The target was dihydroneopterin aldolase, a folate biosynthesis enzyme, from Alphaproteobacteria. The site spanned parts of its strands, a helix and nearby loops, mixing nonpolar and charged side chains.

Target sequence: MTVTVTRHFHLEGLECACRIGAYDHERLGPQRVIIDAEIRLSGETEPQRDTLEATLNYDMIRSSILQIATSRHFDLQETLAREIFDSLAGLAGVTGVRVRTAKPEAYEDCRQIAYELSSLS

Starting sequence of the 71-residue helical minibinder: GRRELRRLLRELEEVLADLDPNPSDMLKAIIAGVAEALELAKGGSEDALKFARKNLKIIRKEMAEYRRRNQ

Computed backbone of the complex, before any changes:
């Protein structure tokens, strides 16, 4: 039986100030948003040498998310998540993406309201 | 109203005076948003007061969290 090996980067708990929400009071400024991302990488792009030039620069994962999340106001977590997802899916060697956004300050009586968009099973 | 606006403006001054030297970019952005909202609230916007009230609470929570992590 052949073992299938998969390759993934995870970015967990990225906190950013994001202008998000459909209510008028949410348009006045940014909210704390927590973003998690997982990307699956092609086996073909596995580094053949121990050098930075041989790997996906995972700083791009963080920088792409921050660039999108701080770029403009989003009414919906769904729209924010889709834009992040599409940006990460466009990175070289990426074969799958999971994005989770969370608003931990939306309600006093629950930890958070979160949305997840995924091409990973 | 105007009494709450004055209270929130004083609270923002206290936050700025008590702020650690190198706050995160996220915390700086939230603080800037509160300052902008309080300027808008001078014109009577209740939504701006609500935003500022909520976010000053969040700012204090984040400042306390930072201090716990760094003690």
């Amino acid at each position: 039986m052949t073992v299938t090996v998969t390759r993934h980067f995870h970015l967990e708990g990225l906190e950013c100030a994001c202008r998000i929400g459909a209510y008028d009071h949410e348009r006045l400024g940014p909210q704390r948003v927590i973003i998690d991302a997982e990307i699956r990488l092609s086996g073909e792009t596995e580094p053949q040498r121990d050098t930075l030039e041989a790997t996906l620069n995972y700083d791009m994962i963080r920088s792409s998310i921050l660039q999108i999340a701080t770029s403009r106001h989003f009414d919906l977590q769904e729209t924010l998540a889709r834009e992040i997802f599409d940006s990460l899916a466009g990175l070289a060697g990426v074969t799958g993406v999971r994005v989770r956004t969370a608003k931990p300050e939306a309600y006093e009586d629950c930890r958070q309201i979160a949305y997840e968009l995924s091409s990973l099973s | 109203g105007r009494r709450e606006l004055r209270r929130l403006l004083r609270e923002l001054e206290e936050v700025l005076a008590d702020l650690d030297p190198n706050p995160s970019d996220m915390l700086k952005a939230i603080i800037a948003g509160v300052a902008e909202a309080l300027e808008l609230a001078k014109g009577g916007s209740e939504d701006a007061l609500k935003f500022a009230r909520k976010n000053l609470k969040i700012i204090r929570k984040e400042m306390a969290e930072y201090r716990r992590r760094n003690q």

Nothing here was measured; all structures and outcomes were computed. Each round mutated the best design so far, and only predicted improvements were carried forward.

## Round 1: positions 29 and 58

The model combined p.Ala29Ile with p.Ile58His, and the pair appeared to impair binding severely. In the starting binder, Ala29 on helix 2 grazed target Ala17 and Pro30, while Ile58 on helix 3 rested against target Glu105. The variant could not be placed reliably on the target, and neither mutation could be blamed individually. Both were dropped.

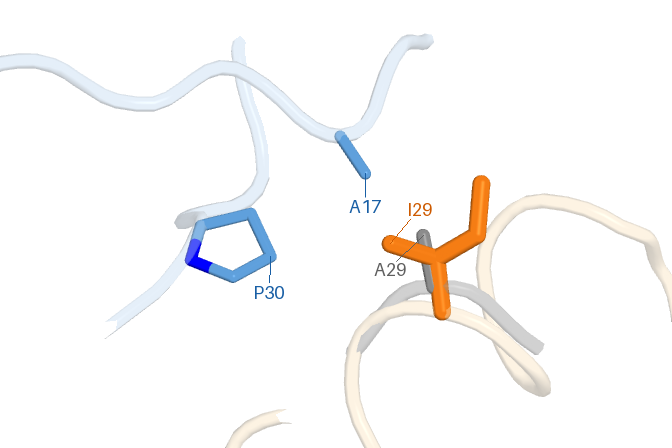
Close-up of p.Ala29Ile, with the old side chain in gray, the new one in orange, and target Ala17 and Pro30 in blue. In every panel, a dashed line is a polar contact in that particular model; the description keeps to bonds found in a majority of the models.

## Round 2: position 40

Versus the starting design, the p.Leu40Phe variant was predicted to be the weaker binder. Leu40, on binder helix 2, had only brushed target Leu28, yet phenylalanine left the bound arrangement uncertain. The rigid ring may have crowded the interface or the binder's own helices, but the contacts did not settle that. Leucine stayed.

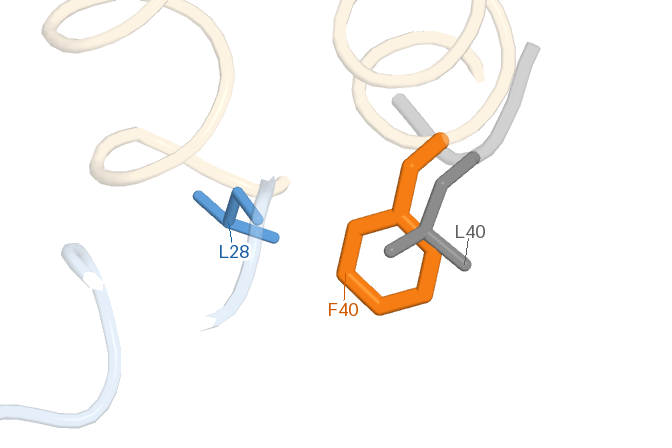
Close-up of p.Leu40Phe with target Leu28.

## Round 3: position 29

Predicted binding under p.Ala29Trp was greatly impaired. Where the binder's alanine had lightly touched target Ala17 and Pro30, tryptophan yielded no convincing complex. Both variants that enlarged this residue fared badly, suggesting room for little more than a methyl group, although only this one tested the position alone. Alanine was retained.

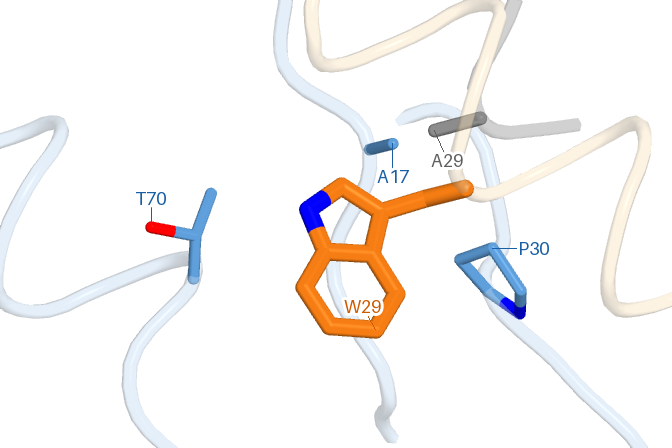
Close-up of p.Ala29Trp with target Ala17, Pro30 and Thr70.

## Round 4: position 51

The p.Phe51Tyr variant was predicted to bind the target better. Phe51, on binder helix 3, had lain against target Leu28 and Gly29. Tyrosine kept that packing, extended it to target Pro30 and formed a hydrogen bond to that proline's backbone. The hydroxyl probably supplied a polar anchor without sacrificing the ring's fit. This became the best design so far.

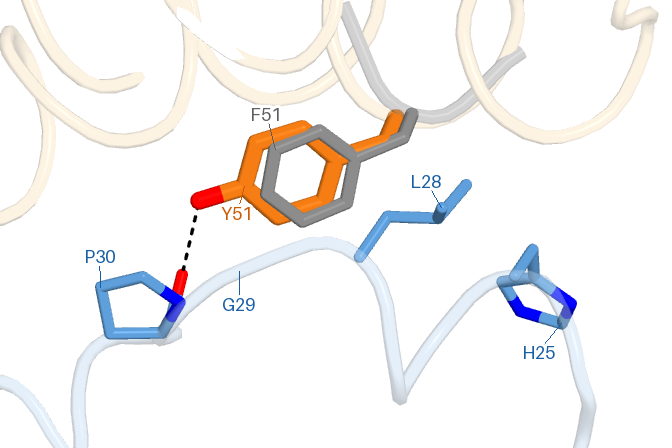
Close-up of p.Phe51Tyr with target His25, Leu28, Gly29 and Pro30.

## Round 5: position 58

Swapping in p.Ile58Tyr left predicted binding about the same. On binder helix 3, isoleucine had leaned on target Glu105, whereas tyrosine leaned on target Arg32. Binder Asp47 and Glu62 also lost their close approaches to the like-charged target Asp24 and Glu15, respectively, with no net benefit. It looked like an even trade, and Ile58 remained.

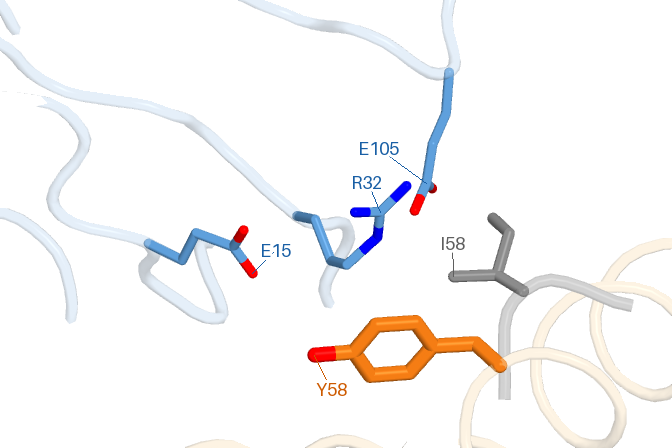
Close-up of p.Ile58Tyr with target Glu15, Arg32 and Glu105.

## Round 6: positions 51 and 62

As for p.Tyr51Trp together with p.Glu62Asp, the binder was expected to hold the target more loosely. Tryptophan still covered target Leu28, Gly29 and Pro30 but lacked the backbone hydrogen bond. Farther along helix 3, binder Glu62 had formed a salt bridge with target Arg32, while the shorter aspartate made no lasting contact. Either loss could have mattered, and a bridge gained between binder Glu36 and target Arg19 evidently did not compensate. Neither mutation was kept.

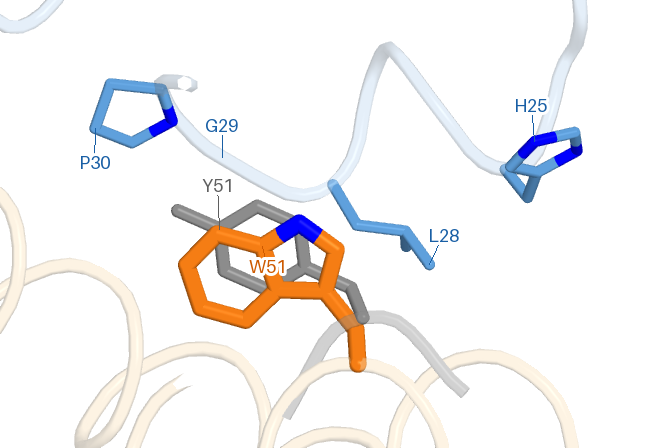
Close-up of p.Tyr51Trp with target His25, Leu28, Gly29 and Pro30.

## Round 7: position 67

When p.Arg67Lys was modeled, it appeared to leave binding essentially unaffected. Neither side chain at this helix 3 position engaged the target consistently, and the exchange conserved the positive charge, so there was presumably little to gain or lose. The binder kept Arg67.

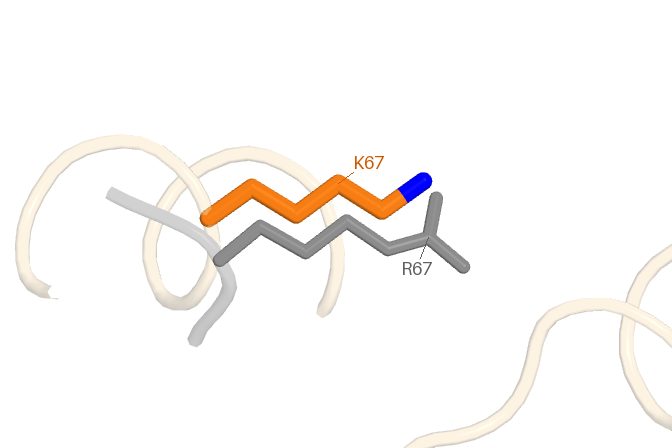
Close-up of p.Arg67Lys, with no target residue near enough to be drawn.

## Round 8: position 61

Against the best design so far, p.Lys61Gln was predicted to give a comparable binder. Lys61 on binder helix 3 had sat near target Arg32, positive against positive. Glutamine removed that pairing but found no stable partner, while binder Ile30 gained packing against target Ala17 and Pro30. The repulsion may have cost little between such flexible side chains. Lys61 stayed.

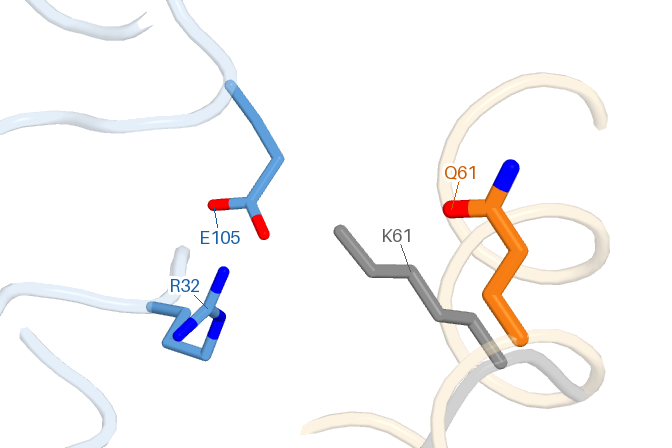
Close-up of p.Lys61Gln with target Arg32 and Glu105.

## Round 9: position 62

With p.Glu62Gln, computed binding was impaired. Binder Glu62 had mixed surroundings, bridging to target Arg32 while lying near the negative target Glu15. The similarly sized but neutral glutamine only skimmed Arg32, and binder Lys54 lost its packing against target Glu105. Giving up the salt bridge without a good replacement contact probably outweighed the relief from repulsion. The mutation was discarded.

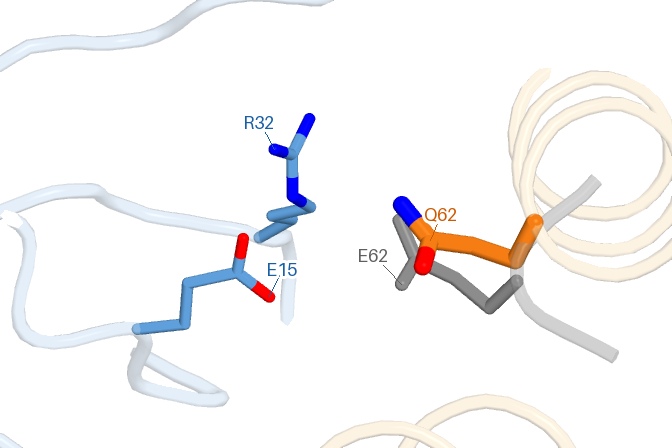
Close-up of p.Glu62Gln with target Glu15 and Arg32.

## Round 10: position 50

The p.Lys50Ile variant bound the target better in the prediction. Both side chains packed against target His25 from binder helix 3, but isoleucine may have offered the ring a firmer nonpolar surface than the flexible lysine. Elsewhere, binder Ile30 and Ile58 picked up target Pro30 and Arg32, respectively, and binder Lys57 formed a salt bridge with target Glu108, so some benefit may have been indirect. Ile50 was carried forward alongside Tyr51.

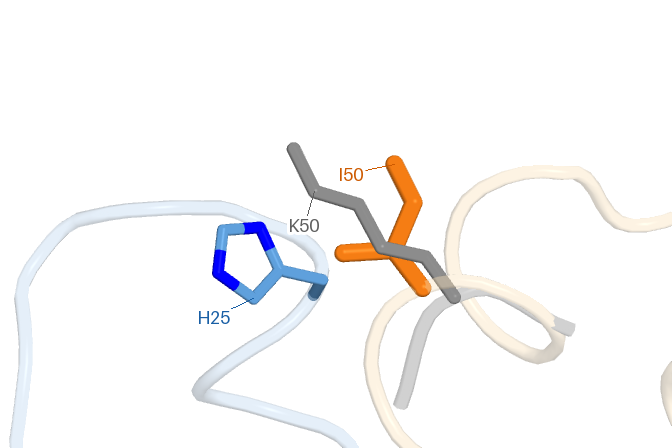
Close-up of p.Lys50Ile with target His25.

## Round 11: position 54

Introducing p.Lys54Glu left a binder of roughly equal predicted strength. By now Lys54, on binder helix 3, made only glancing contact with target His25, and glutamate made none that persisted. Tolerance of a full charge reversal suggested that this position contributed little in this design. Lysine was left in place.

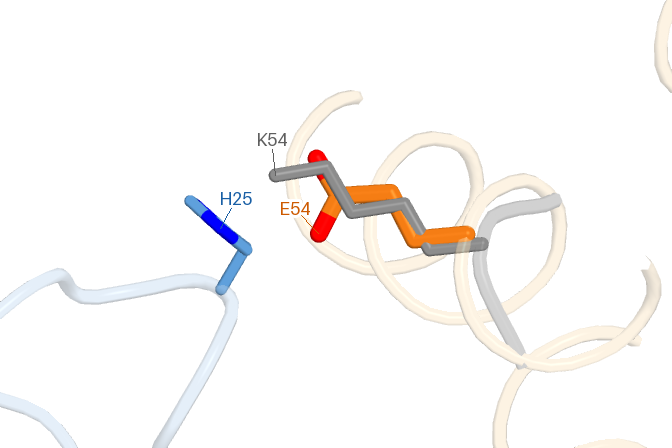
Close-up of p.Lys54Glu with target His25.

## Round 12: position 51

In the case of p.Tyr51Ala, predicted binding was far looser. Alanine removed both the ring that covered target Leu28, Gly29 and Pro30 and the hydroxyl that bonded to the backbone, and no trustworthy binding mode emerged. Since phenylalanine and tryptophan had each supported a defined complex, aromatic packing seemed to be the foundation here and the hydrogen bond a refinement. The binder kept Tyr51.

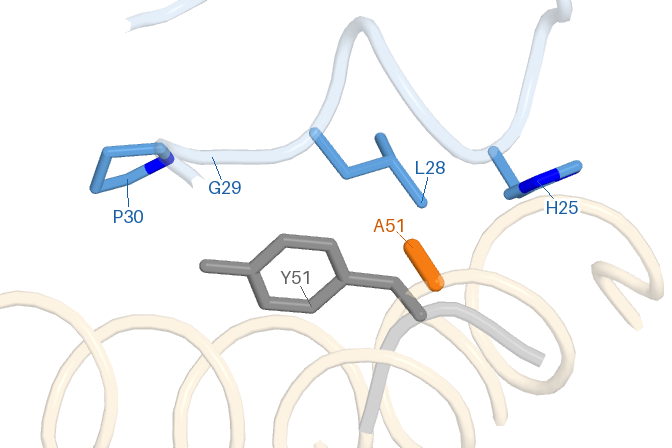
Close-up of p.Tyr51Ala, overlaid on the earlier design's pose, with target His25, Leu28, Gly29 and Pro30.

## Round 13: positions 26 and 30

Modeled together, p.Met26Tyr and p.Ile30Trp appeared to weaken binding drastically. On binder helix 2, Met26 had nestled against target Glu15, Cys16, Ala17 and Arg32; tyrosine added a hydrogen bond to Glu15 but lost Ala17. Binder Ile30 had contacted target Pro30, Gln31 and Arg32; tryptophan lost Gln31.

Binder Ile58 and Glu62 also stopped packing against target Arg32, and binder Lys57 lost its bridge to target Glu108. New contacts from binder Glu36 to target Arg19 and binder Ala48 to target Leu28 suggested that the added bulk had shifted the interface, though the two mutations could not be judged separately. Both were rejected.

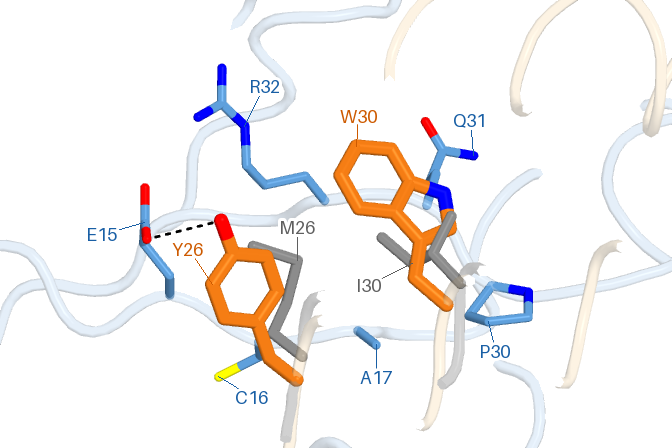
Close-up of p.Met26Tyr and p.Ile30Trp with target Glu15, Cys16, Ala17, Pro30, Gln31 and Arg32.

## Round 14: position 30

Compared with the best design so far, p.Ile30Thr was predicted to give a much weaker binder. Isoleucine had fitted against target Pro30, Gln31 and Arg32, whereas the threonine variant had no dependable placement. Threonine keeps the beta branch but is smaller and polar, so the site apparently needed isoleucine's nonpolar surface. The binder retained Ile30.

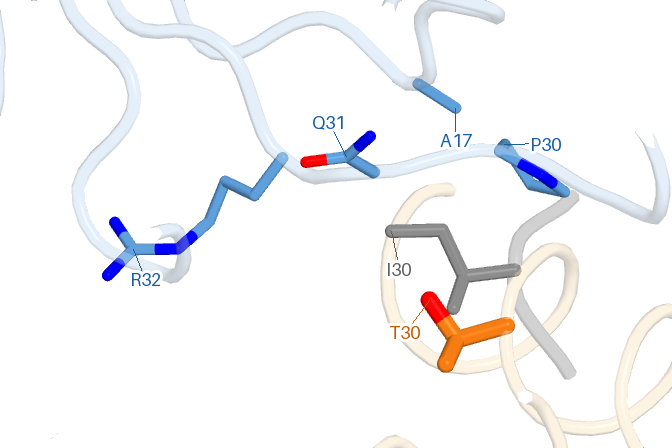
Close-up of p.Ile30Thr with target Ala17, Pro30, Gln31 and Arg32.

## Round 15: position 62

Modeled binding under p.Glu62Val was improved. Valine kept the packing against target Arg32, gave up the salt bridge and removed the negative charge near target Glu15. Binder Glu65 took over the bridge, although it now approached Glu15 itself. Binder Lys61 also came near the like-charged Arg32, and binder Ile58 lost touch with that arginine.

Neutrality alone could not explain the gain, because glutamine had fared worse, albeit in an earlier background. Compact packing plus a replacement salt bridge was the likelier reason. Val62 was adopted.

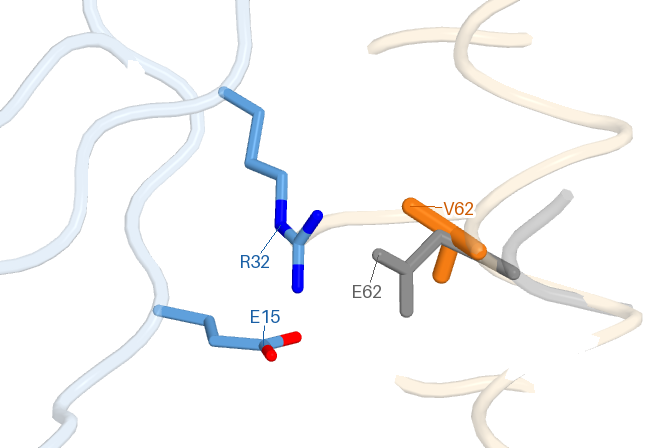
Close-up of p.Glu62Val with target Glu15 and Arg32.

## Round 16: position 55

The p.Asn55Gln variant was computed to bind the target better. Asn55, on binder helix 3, had scarcely reached target Pro30 and Gln31. Glutamine settled against Gln31, probably because its extra methylene supplied the missing length. Binder Ile58 also regained target Arg32, and binder Glu65 no longer lay close to target Glu15. Gln55 joined the best design so far.

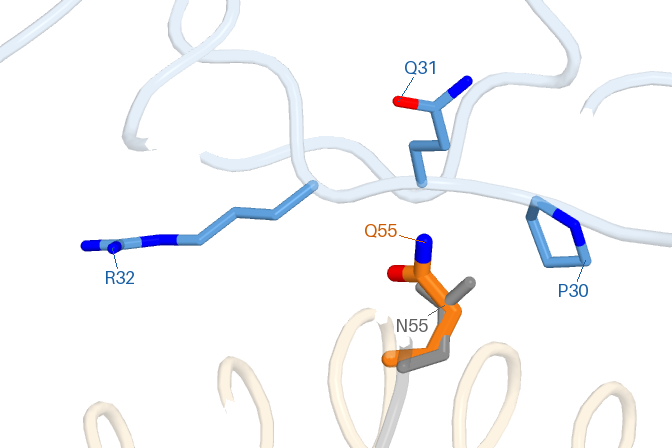
Close-up of p.Asn55Gln with target Pro30, Gln31 and Arg32.

## Round 17: positions 58 and 62

Swapping in p.Ile58Ala and p.Val62Thr gave a stronger predicted binder. Alanine kept isoleucine's contact with target Glu105 but released target Arg32, while threonine replaced valine's packing against Arg32 with a hydrogen bond. Farther along helix 3, binder Tyr66 gained packing and a hydrogen bond with target Glu15, and binder Arg69 formed a salt bridge to the same glutamate. The end of the helix may have seated more closely, but neither mutation could be credited alone. Both were kept.

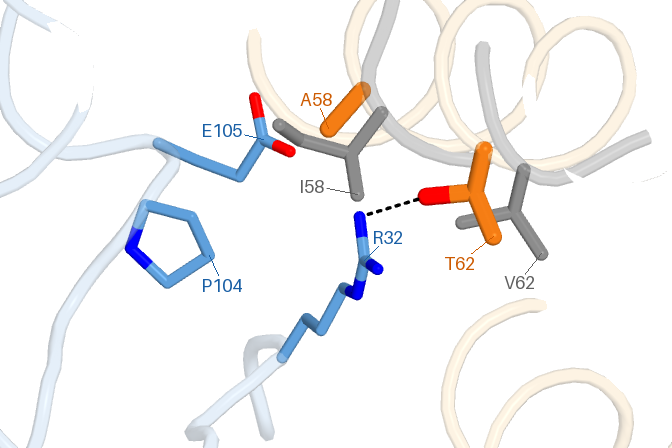
Close-up of p.Ile58Ala and p.Val62Thr with target Arg32, Pro104 and Glu105.

## The resulting design

The overall best design differed from the start by p.Lys50Ile, p.Phe51Tyr, p.Asn55Gln, p.Ile58Ala and p.Glu62Thr, all on helix 3. It was predicted to bind far better than the start, with a confidently modeled interface.

Final sequence: GRRELRRLLRELEEVLADLDPNPSDMLKAIIAGVAEALELAKGGSEDALIYARKQLKAIRKTMAEYRRRNQ

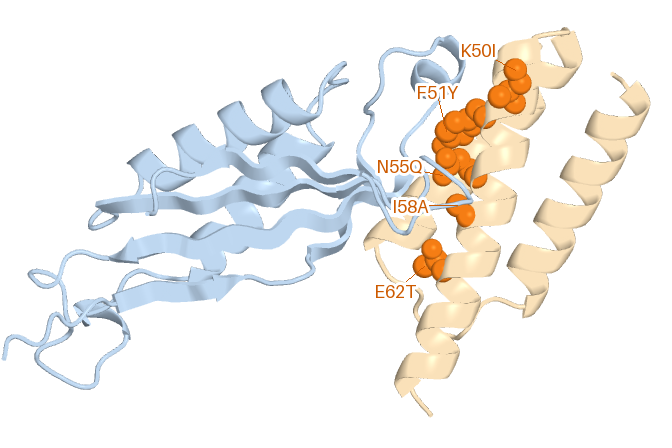
The whole final complex, with the target in pale blue, the binder in pale orange and side chains that differ from the start as orange spheres.

## What the predictions favored

On binder helix 2, the predictions favored nonpolar side chains of modest size: Met26 against target Glu15 through Ala17, a small Ala29, and Ile30 against target Pro30 through Arg32. On helix 3, they favored Tyr51 for its ring and its hydrogen bond to the target Pro30 backbone, nonpolar Ile50 against target His25, and Gln55 reaching target Gln31. A small Ala58 paired with a branched, hydrogen-bonding Thr62 did best near target Glu105 and Arg32. Around these, binder Lys57, Lys61, Glu65 and Arg69 formed salt bridges with target Glu108, Glu105, Arg32 and Glu15, respectively, although those bridges were not tested individually.

The predictions disfavored tryptophan at binder position 29, threonine at 30, phenylalanine at 40, aromatics at 26 and 30 together, removal of the ring at 51, and side chains at 62 that lost their hold on target Arg32. The mutations tried at 54, 61 and 67 made little difference. Overall, close fit and well-placed hydrogen bonds were favored over simply adding bulk or removing a like charge.